# Designing a minibinder for a phenylalanine-tRNA ligase domain

The target is a phenylalanine-tRNA ligase class II N-terminal domain-containing protein from Gammaproteobacteria.

Target sequence: MASASHTEMIASVTDQAVAEVDAAQNEAQLDSVRVRYLGRKGLLTAKLKSIGDLPEAKRREFGAAVNAAKSVLTARIESQLLTLQRVSRASALASESVDVTLPGRRNDRGGVHPVTRTGATN

Starting binder, 85 residues: DDDDDDDIFARFIRILDDDDDTPAGTRRAAQKINQLLQEHGDDDTFFMIAQLIFDALAAEAKNPADRALFYSLAEDALDLRLRRQ

Here is the predicted structure of the unmutated complex.
């Protein structure tokens, strides 16, 4: 029925949002997901439109559920953002290493310590 | 007698439905929320809704200063709600 549907819809929207956050491949996609769910027109935010139809005690429970879902999603977005930033920086550094430092790969410091295996065989 | 005074939730929801996402538009939305809280800040759910709308404005914010402002307003609304509990 409609009231059970409110709680189930919050859970369903949150699960969908988490999946989209986890699937985001770059910061622009992640930002789009953030706005799509958490902005004023966001799918999670839109659940508030039903709150006025509920008795006061149910409004409190419903709002708390939306707040909890928002907190979960915000935390997942922040975690994914850090992951994407790490991947982006690592990719840029690896590309620069290949182009800039690889001439010294045979010697790390330009010949003072050539690729000497100073006992490091592990 | 305003027909919207008895349905304060509809006034909050109208702010949600506004699609003006410019910096000025989002700041006006925040001002409208604060005004509603001053006029009707006796129901716990209004502070909770305000918190959510401020967070939504922060999610849309295009610059760090506005984002920080809106997160701060959301925390203020949460604090006011908790103190009334």
């Amino acid at each position: 029925m409609a009231s059970a549907s409110h709680t189930e819809m919050i859970a369903s929207v949150t699960d969908q949002a988490v999946a989209e956050v986890d699937a985001a491949q770059n910061e622009a996609q992640l930002d789009s997901v953030r706005v799509r769910y958490l902005g004023r027109k966001g799918l999670l935010t839109a659940k508030l439109k039903s709150i006025g139809d509920l008795p006061e005690a149910k409004r409190r429970e419903f709002g708390a559920a939306v707040n909890a879902a928002k907190s979960v999603l915000t935390a997942r977005i922040e975690s994914q953002l850090l992951t994407l930033q790490r991947v982006s920086r690592a990719s840029a550094l690896a590309s620069e290493s290949v182009d800039v430092t690889l001439p010294g790969r045979r010697n790390d410091r330009g010949g003072v310590h050539p690729v000497t295996r100073t006992g490091a065989t592990n | 007698d305003d027909d919207d005074d008895d349905d304060i939730f509809a006034r909050f929801i109208r702010i949600l439905d506004d699609d003006d996402d410019t910096p000025a538009g989002t700041r006006r939305a925040a001002q409208k929320i604060n005004q509603l809280l001053q006029e009707h800040g006796d129901d716990d759910t209004f502070f909770m809704i305000a918190q959510l709308i401020f967070d939504a404005l922060a999610a849309e914010a295009k610059n760090p200063a506005d984002r920080a402002l809106f997160y701060s307003l959301a925390e203020d609304a949460l604090d006011l709600r908790l103190r009334r509990q």

The site is mostly helical. It combines the target's hydrophobic L38, L48, I51 and V66 with basic residues such as K49, R59, R60 and K70, and includes a loop formed by G39, R40 and K41. The binder faces it mainly with helices 1 and 3.

All structures and binding effects described here are predicted, not measured. Each variant is compared with the template, the best design so far. Swaps are always in the binder, and target residues are labelled as such.

## Variant 1

Problem: D6, in helix 1, has no steady contact with the target. What does D6R do?

Solution: Predicted affinity rises, and this becomes the template. R6 lies against target G52 and forms a salt bridge with target D53, probably helped by its longer reach and positive charge.

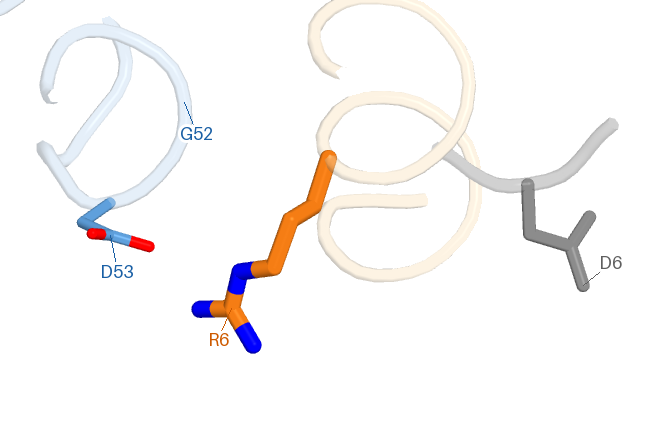
D6R near target G52 and D53, with the old binder overlaid on the new pose, the old side chain gray, the new one orange and target residues blue. Throughout, dashed lines are the polar contacts of just the one model drawn; a bond that most other predictions lack is treated as absent in the text.

## Variant 2

Problem: D2 (helix 1) pairs with target R59, and A56 (helix 3) sits against target G39 and R40. How do D2W and A56K fare?

Solution: The variant ranks far worse, and no reliable pose emerges. Losing a salt bridge or crowding lysine against the basic loop could each be responsible.

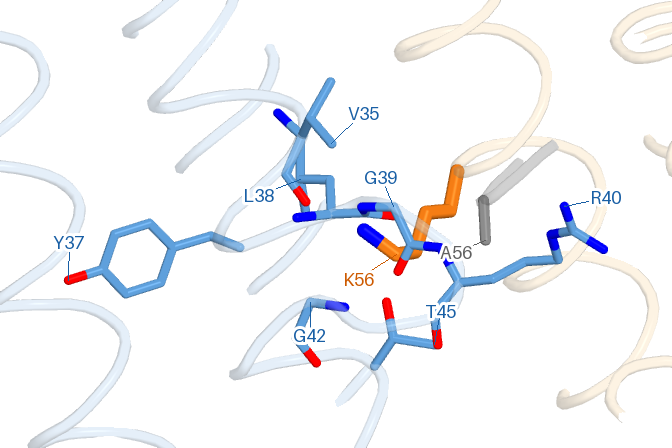
A56K near target G39 and R40, with the variant overlaid on the earlier pose.

## Variant 3

Problem: L57, in helix 3, rests on target R40. What follows from L57Q?

Solution: Predicted binding is greatly reduced. Q57 still meets that arginine, but binder L16 loses touch with it. A polar amide may cover arginine's hydrocarbon stem less well than leucine.

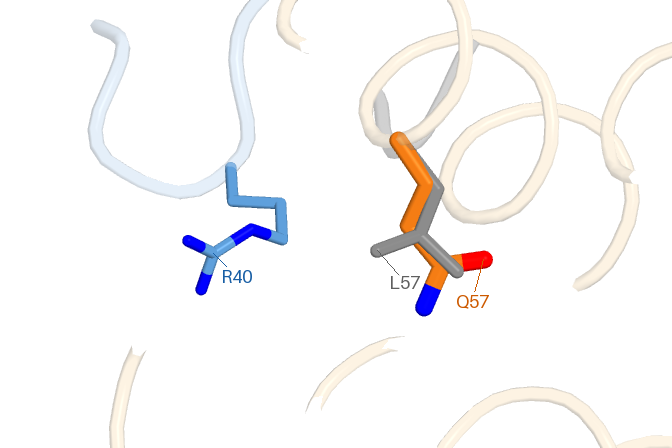
L57Q beside target R40.

## Variant 4

Problem: What if the same leucine on target R40 undergoes L57I?

Solution: The variant ranks worse. I57 keeps the contact, but binder D17 loses its backbone hydrogen bond to target K41. Since isoleucine is also hydrophobic, shape seems to matter too.

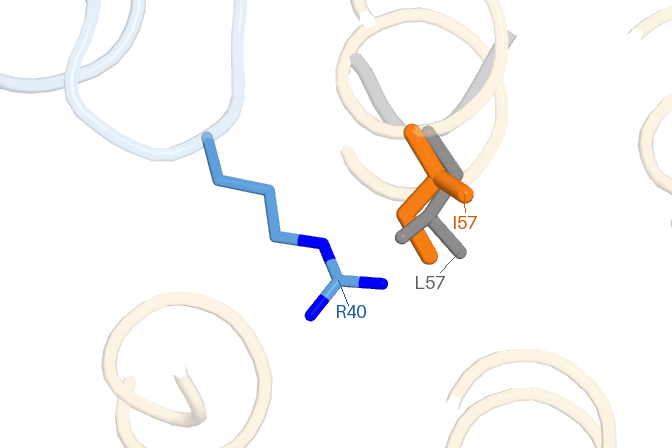
L57I beside target R40.

## Variant 5

Problem: D19, in the loop after helix 1, forms a salt bridge with target K41. What does D19Q change?

Solution: Predicted affinity falls sharply. Q19 makes a backbone hydrogen bond to target R40, but the salt bridge and binder D17's bond to target K41 disappear. Negative charge likely helps hold this basic loop.

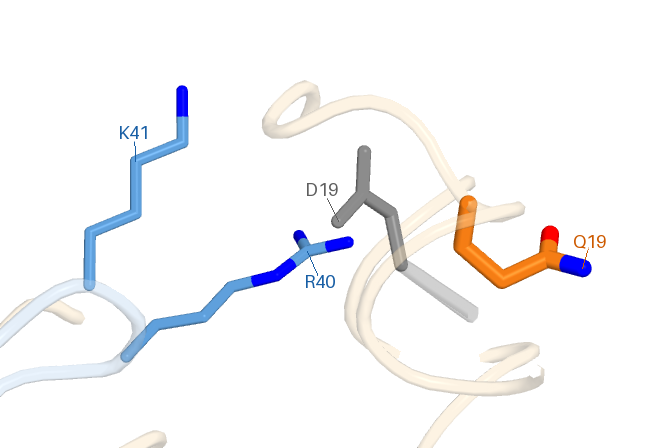
D19Q with target R40 and K41.

## Variant 6

Problem: In helix 1, F9 contacts target I51, G52 and R59, while D17 pairs with target K41 and K49. How do F9N and D17T perform?

Solution: Together they underperform in silico. N9 has no lasting contact, and T17 only grazes target K49. Lost hydrophobic packing, lost charge pairing or both may explain it.

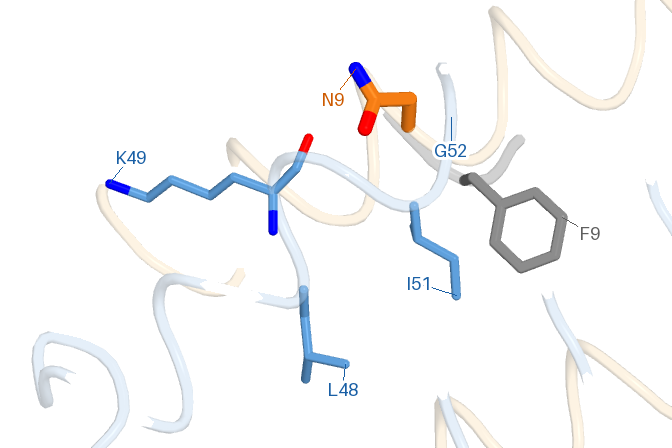
F9N near target I51 and G52, with the old binder overlaid on the new pose.

## Variant 7

Problem: F9 lies on target I51, G52 and R59. E60, in helix 3, touches target G39 and holds target R40 by a salt bridge and a hydrogen bond to its backbone. What comes of F9L with E60D?

Solution: Predicted binding is improved, and both swaps enter the template. L9 contacts target I51 and R59. D60 loses the salt bridge but keeps its other contacts, while binder I15 and L16 gain backbone hydrogen bonds to target R40. The smaller side chains may let the loop settle closer, though neither can be credited alone.

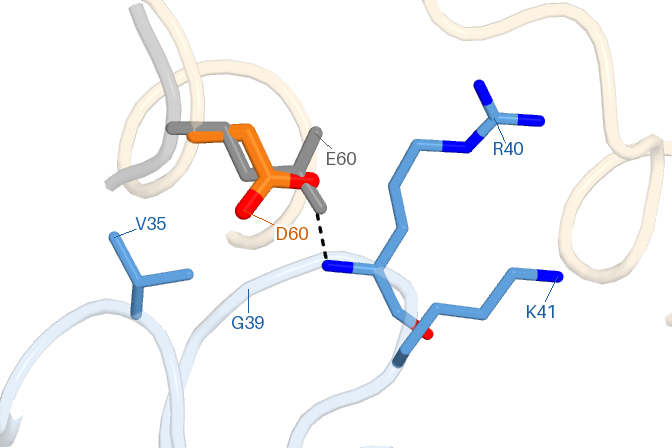
E60D with target G39, R40 and K41.

## Variant 8

Problem: L16 (helix 1) touches target R40 and T45, and both it and loop residue D18 make backbone hydrogen bonds to that arginine. What do L16F and D18Q do?

Solution: The pair ranks far worse. F16 retains leucine's contacts, but Q18 hardly reaches target R40, and binder I15 and D17 lose their backbone bonds. Added bulk or lost charge may unsettle this stretch.

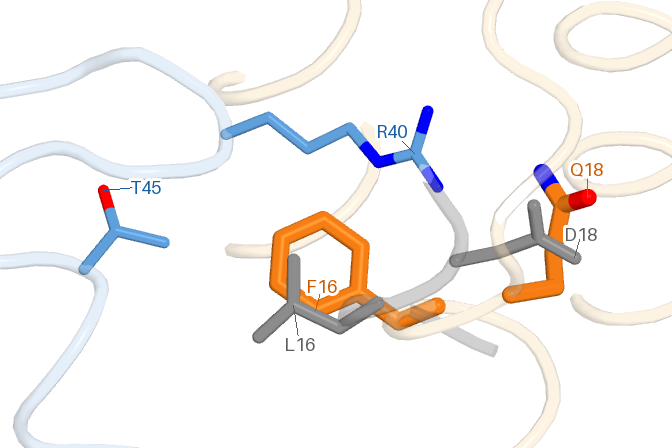
L16F and D18Q with target R40 and T45.

## Variant 9

Problem: D44, in helix 3, forms a salt bridge with target R60. Does D44E matter?

Solution: Predicted binding is essentially unchanged, so the template stays. E44 makes the same contacts, suggesting that either acid can reach this flexible arginine.

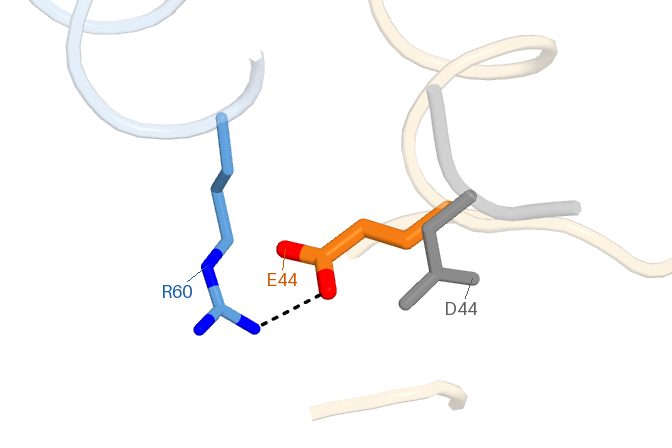
D44E beside target R60.

## Variant 10

Problem: D2 pairs with target R59 near the like-charged target E56, and I15 makes a backbone hydrogen bond to target R40. What happens with D2N and I15F?

Solution: Predicted affinity drops steeply. N2 merely brushes target E56, and F15 scarcely meets target R40. Helix 1 loses a polar anchor at each end, and either loss could matter.

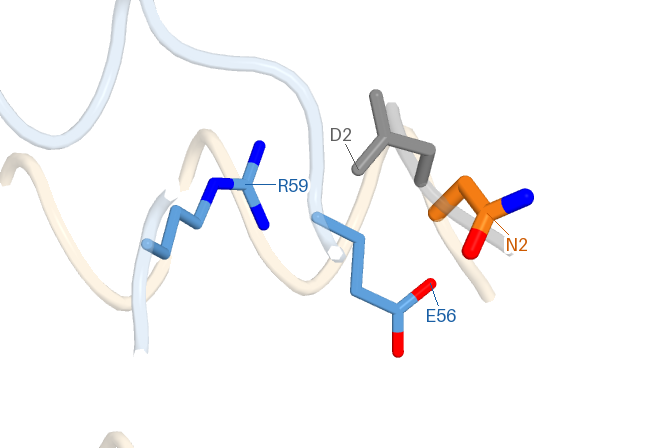
D2N near target E56 and R59.

## Variant 11

Problem: L9 sits against target I51 and R59. What is the effect of L9K?

Solution: The variant underperforms badly in silico. K9 leaves target I51 and brings positive charge beside target R59, which loses its salt bridge to binder D2. Repulsion and poorer hydrophobic packing are the likely causes.

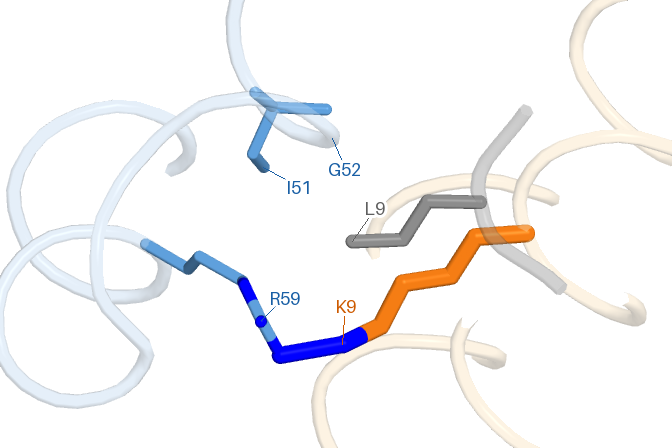
L9K with target I51, G52 and R59.

## Variant 12

Problem: D5 (helix 1) lies near the like-charged target E56, and A59 (helix 3) touches target L38. How do D5L and A59T rank?

Solution: They rank far worse. L5 meets target R59, while T59 contacts target R34, V35, L38 and G39. Yet binder A56 and D17 lose contacts with the target loop. Threonine may wedge the surfaces apart, but its effect is not isolated.

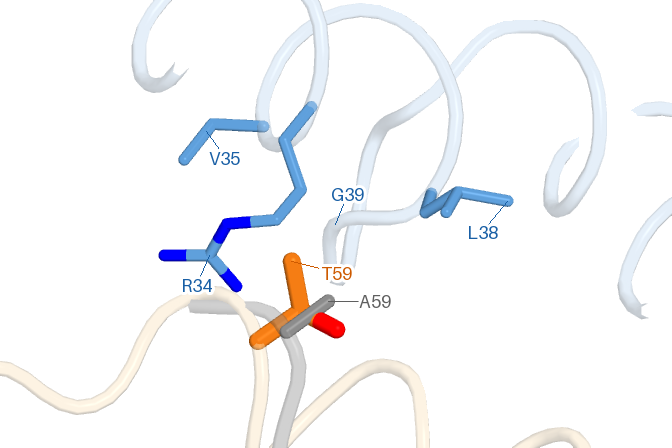
A59T with target R34, V35, L38 and G39.

## Variant 13

Problem: Loop residue K62 forms a salt bridge with target D31. What does K62R bring?

Solution: Predicted affinity holds about level, and the swap is not kept. R62 has no persistent contact, so this peripheral bridge probably contributes little.

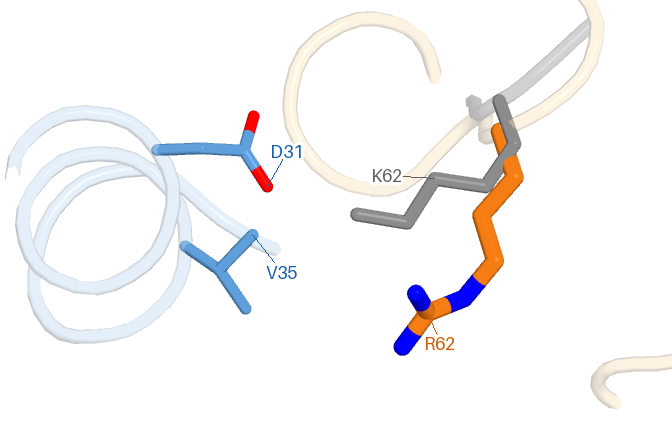
K62R near target D31 and V35.

## Variant 14

Problem: I13 (helix 1) touches target L48 and K49, and L52 (helix 3) touches target L48, V66, N67 and K70. What results from I13W with L52F?

Solution: The variant ranks about the same and is not adopted. W13 keeps both partners, while F52 trades target N67 for L44 and T45. Binder I15 and D17 lose backbone bonds, perhaps cancelling any gain from the rings.

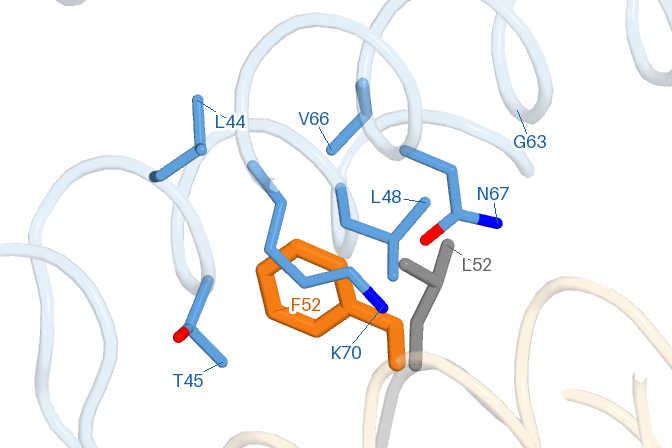
L52F among target L44, T45, L48, V66 and K70.

## Variant 15

Problem: F12, in helix 1, has no steady target contact, and D44 pairs with target R60. How does F12M fare alongside D44E?

Solution: Predicted binding is reduced. M12 also makes no regular contact, and E44 keeps the salt bridge. D44E alone is neutral, which points to F12M or the combination. The contacts do not explain why, though phenylalanine may support the binder's own fold.

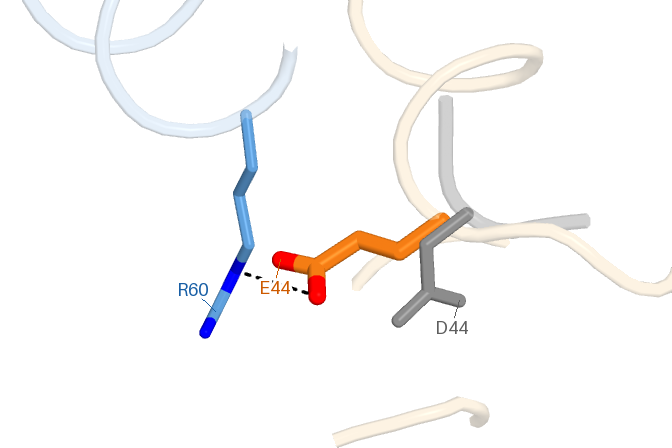
D44E next to target R60.

## Variant 16

Problem: L16 touches target T45 and R40, with a backbone hydrogen bond to the latter. What does L16N do?

Solution: Predicted binding barely moves, and the template stands. N16 leaves target T45 but adds a hydrogen bond to the backbone of target R40, which may offset the lost packing.

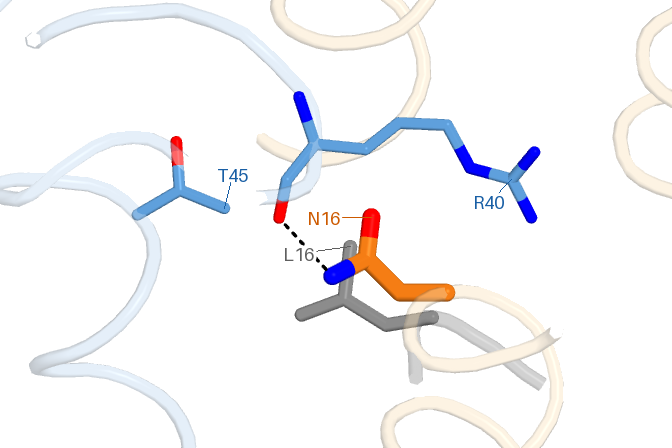
L16N with target R40 and T45.

## Variant 17

Problem: What happens when that leucine, against target R40 and T45, undergoes L16F alone?

Solution: Predicted affinity falls. F16 keeps those contacts, but binder L9, I13 and D17 lose their hold on target I51, L48 and K41, respectively. The ring may displace helix 1. The larger drop in variant 8 suggests that D18Q adds its own cost there.

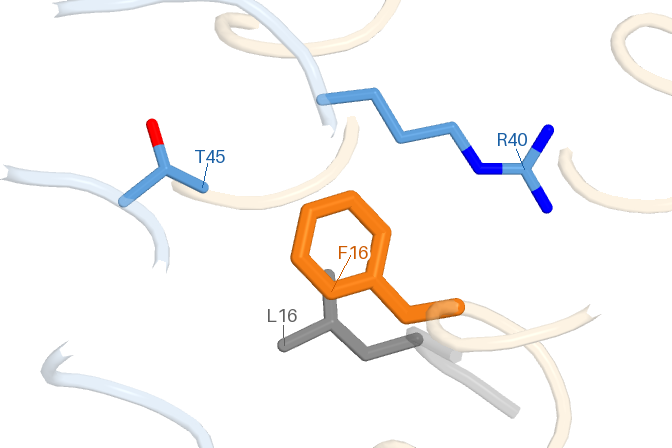
L16F with target R40 and T45.

## Variant 18

Problem: L16 and A56 both lie against target R40. How does L16F combine with A56V?

Solution: The variant ranks far worse. F16 extends to target L48 and K49, and its backbone bond moves from target R40 to K41. V56 adds target G39 and T45. The drop exceeds that of L16F alone, so valine probably compounds the crowding.

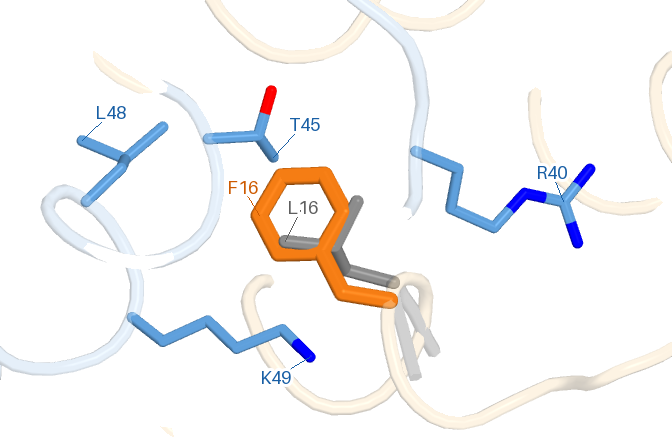
L16F with target R40, T45, L48 and K49.

## Variant 19

Problem: L52 contacts target L48, V66, N67 and K70, and L57 rests on target R40. What do L52W and L57E produce?

Solution: Predicted binding is strongly reduced. W52 hydrogen-bonds to target T45 and E57 forms a salt bridge with target R40, but the pose shifts and helix 1 loses contacts. Tryptophan may be too large, and the loss also fits a preference for leucine at 57.

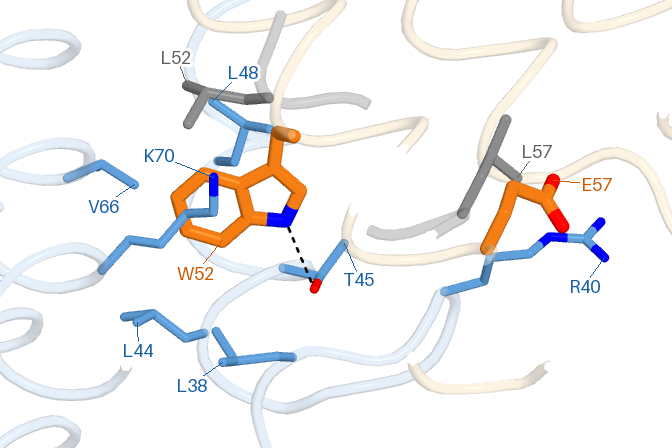
L52W and L57E with target R40, T45, L48, V66 and K70.

## What this target wants

The best design is variant 7, carrying D6R, F9L and E60D. It ranks far better than the start, and its interface is predicted with confidence.

Final sequence: DDDDDRDILARFIRILDDDDDTPAGTRRAAQKINQLLQEHGDDDTFFMIAQLIFDALAADAKNPADRALFYSLAEDALDLRLRRQ

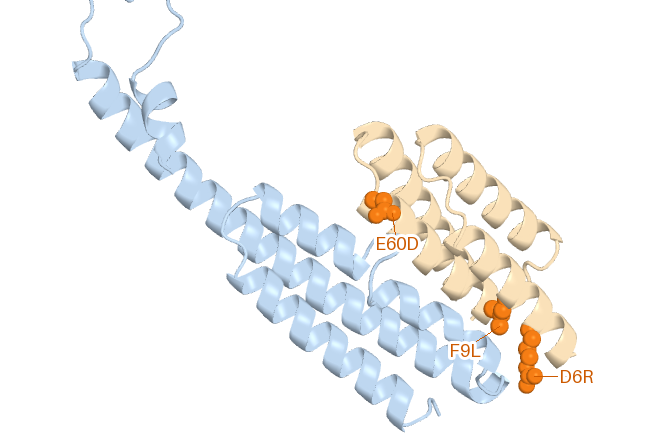
The final complex, with the target pale blue, the binder pale orange and side chains changed from the start as orange spheres.

The predictions favor a close fit around the target's G39 to K41 loop. Binder residues 15 to 20 supply backbone hydrogen bonds, with aspartates preferred at 18 and 19, while A56, L57 and D60 meet target R40. Position 16 accepts leucine or asparagine, and 57 prefers leucine.

They also favor hydrophobic side chains at binder positions 9, 13 and 52, covering target I51, L48 and V66. Acids at binder 2, 17, 44 and 55 pair with target R59, K49, R60 and K70. Arginine is preferred over aspartate at 6, although its bridge to target D53 is absent from the final model.

The models argue against lysine at binder position 9, phenylalanine at 16 and neutralizing the loop's acids. Less certainly, since they come from paired swaps, they disfavor enlarging A56 or A59 and replacing F12. Extra contacts at one position often fail to raise predicted affinity when the hold on the target loop loosens.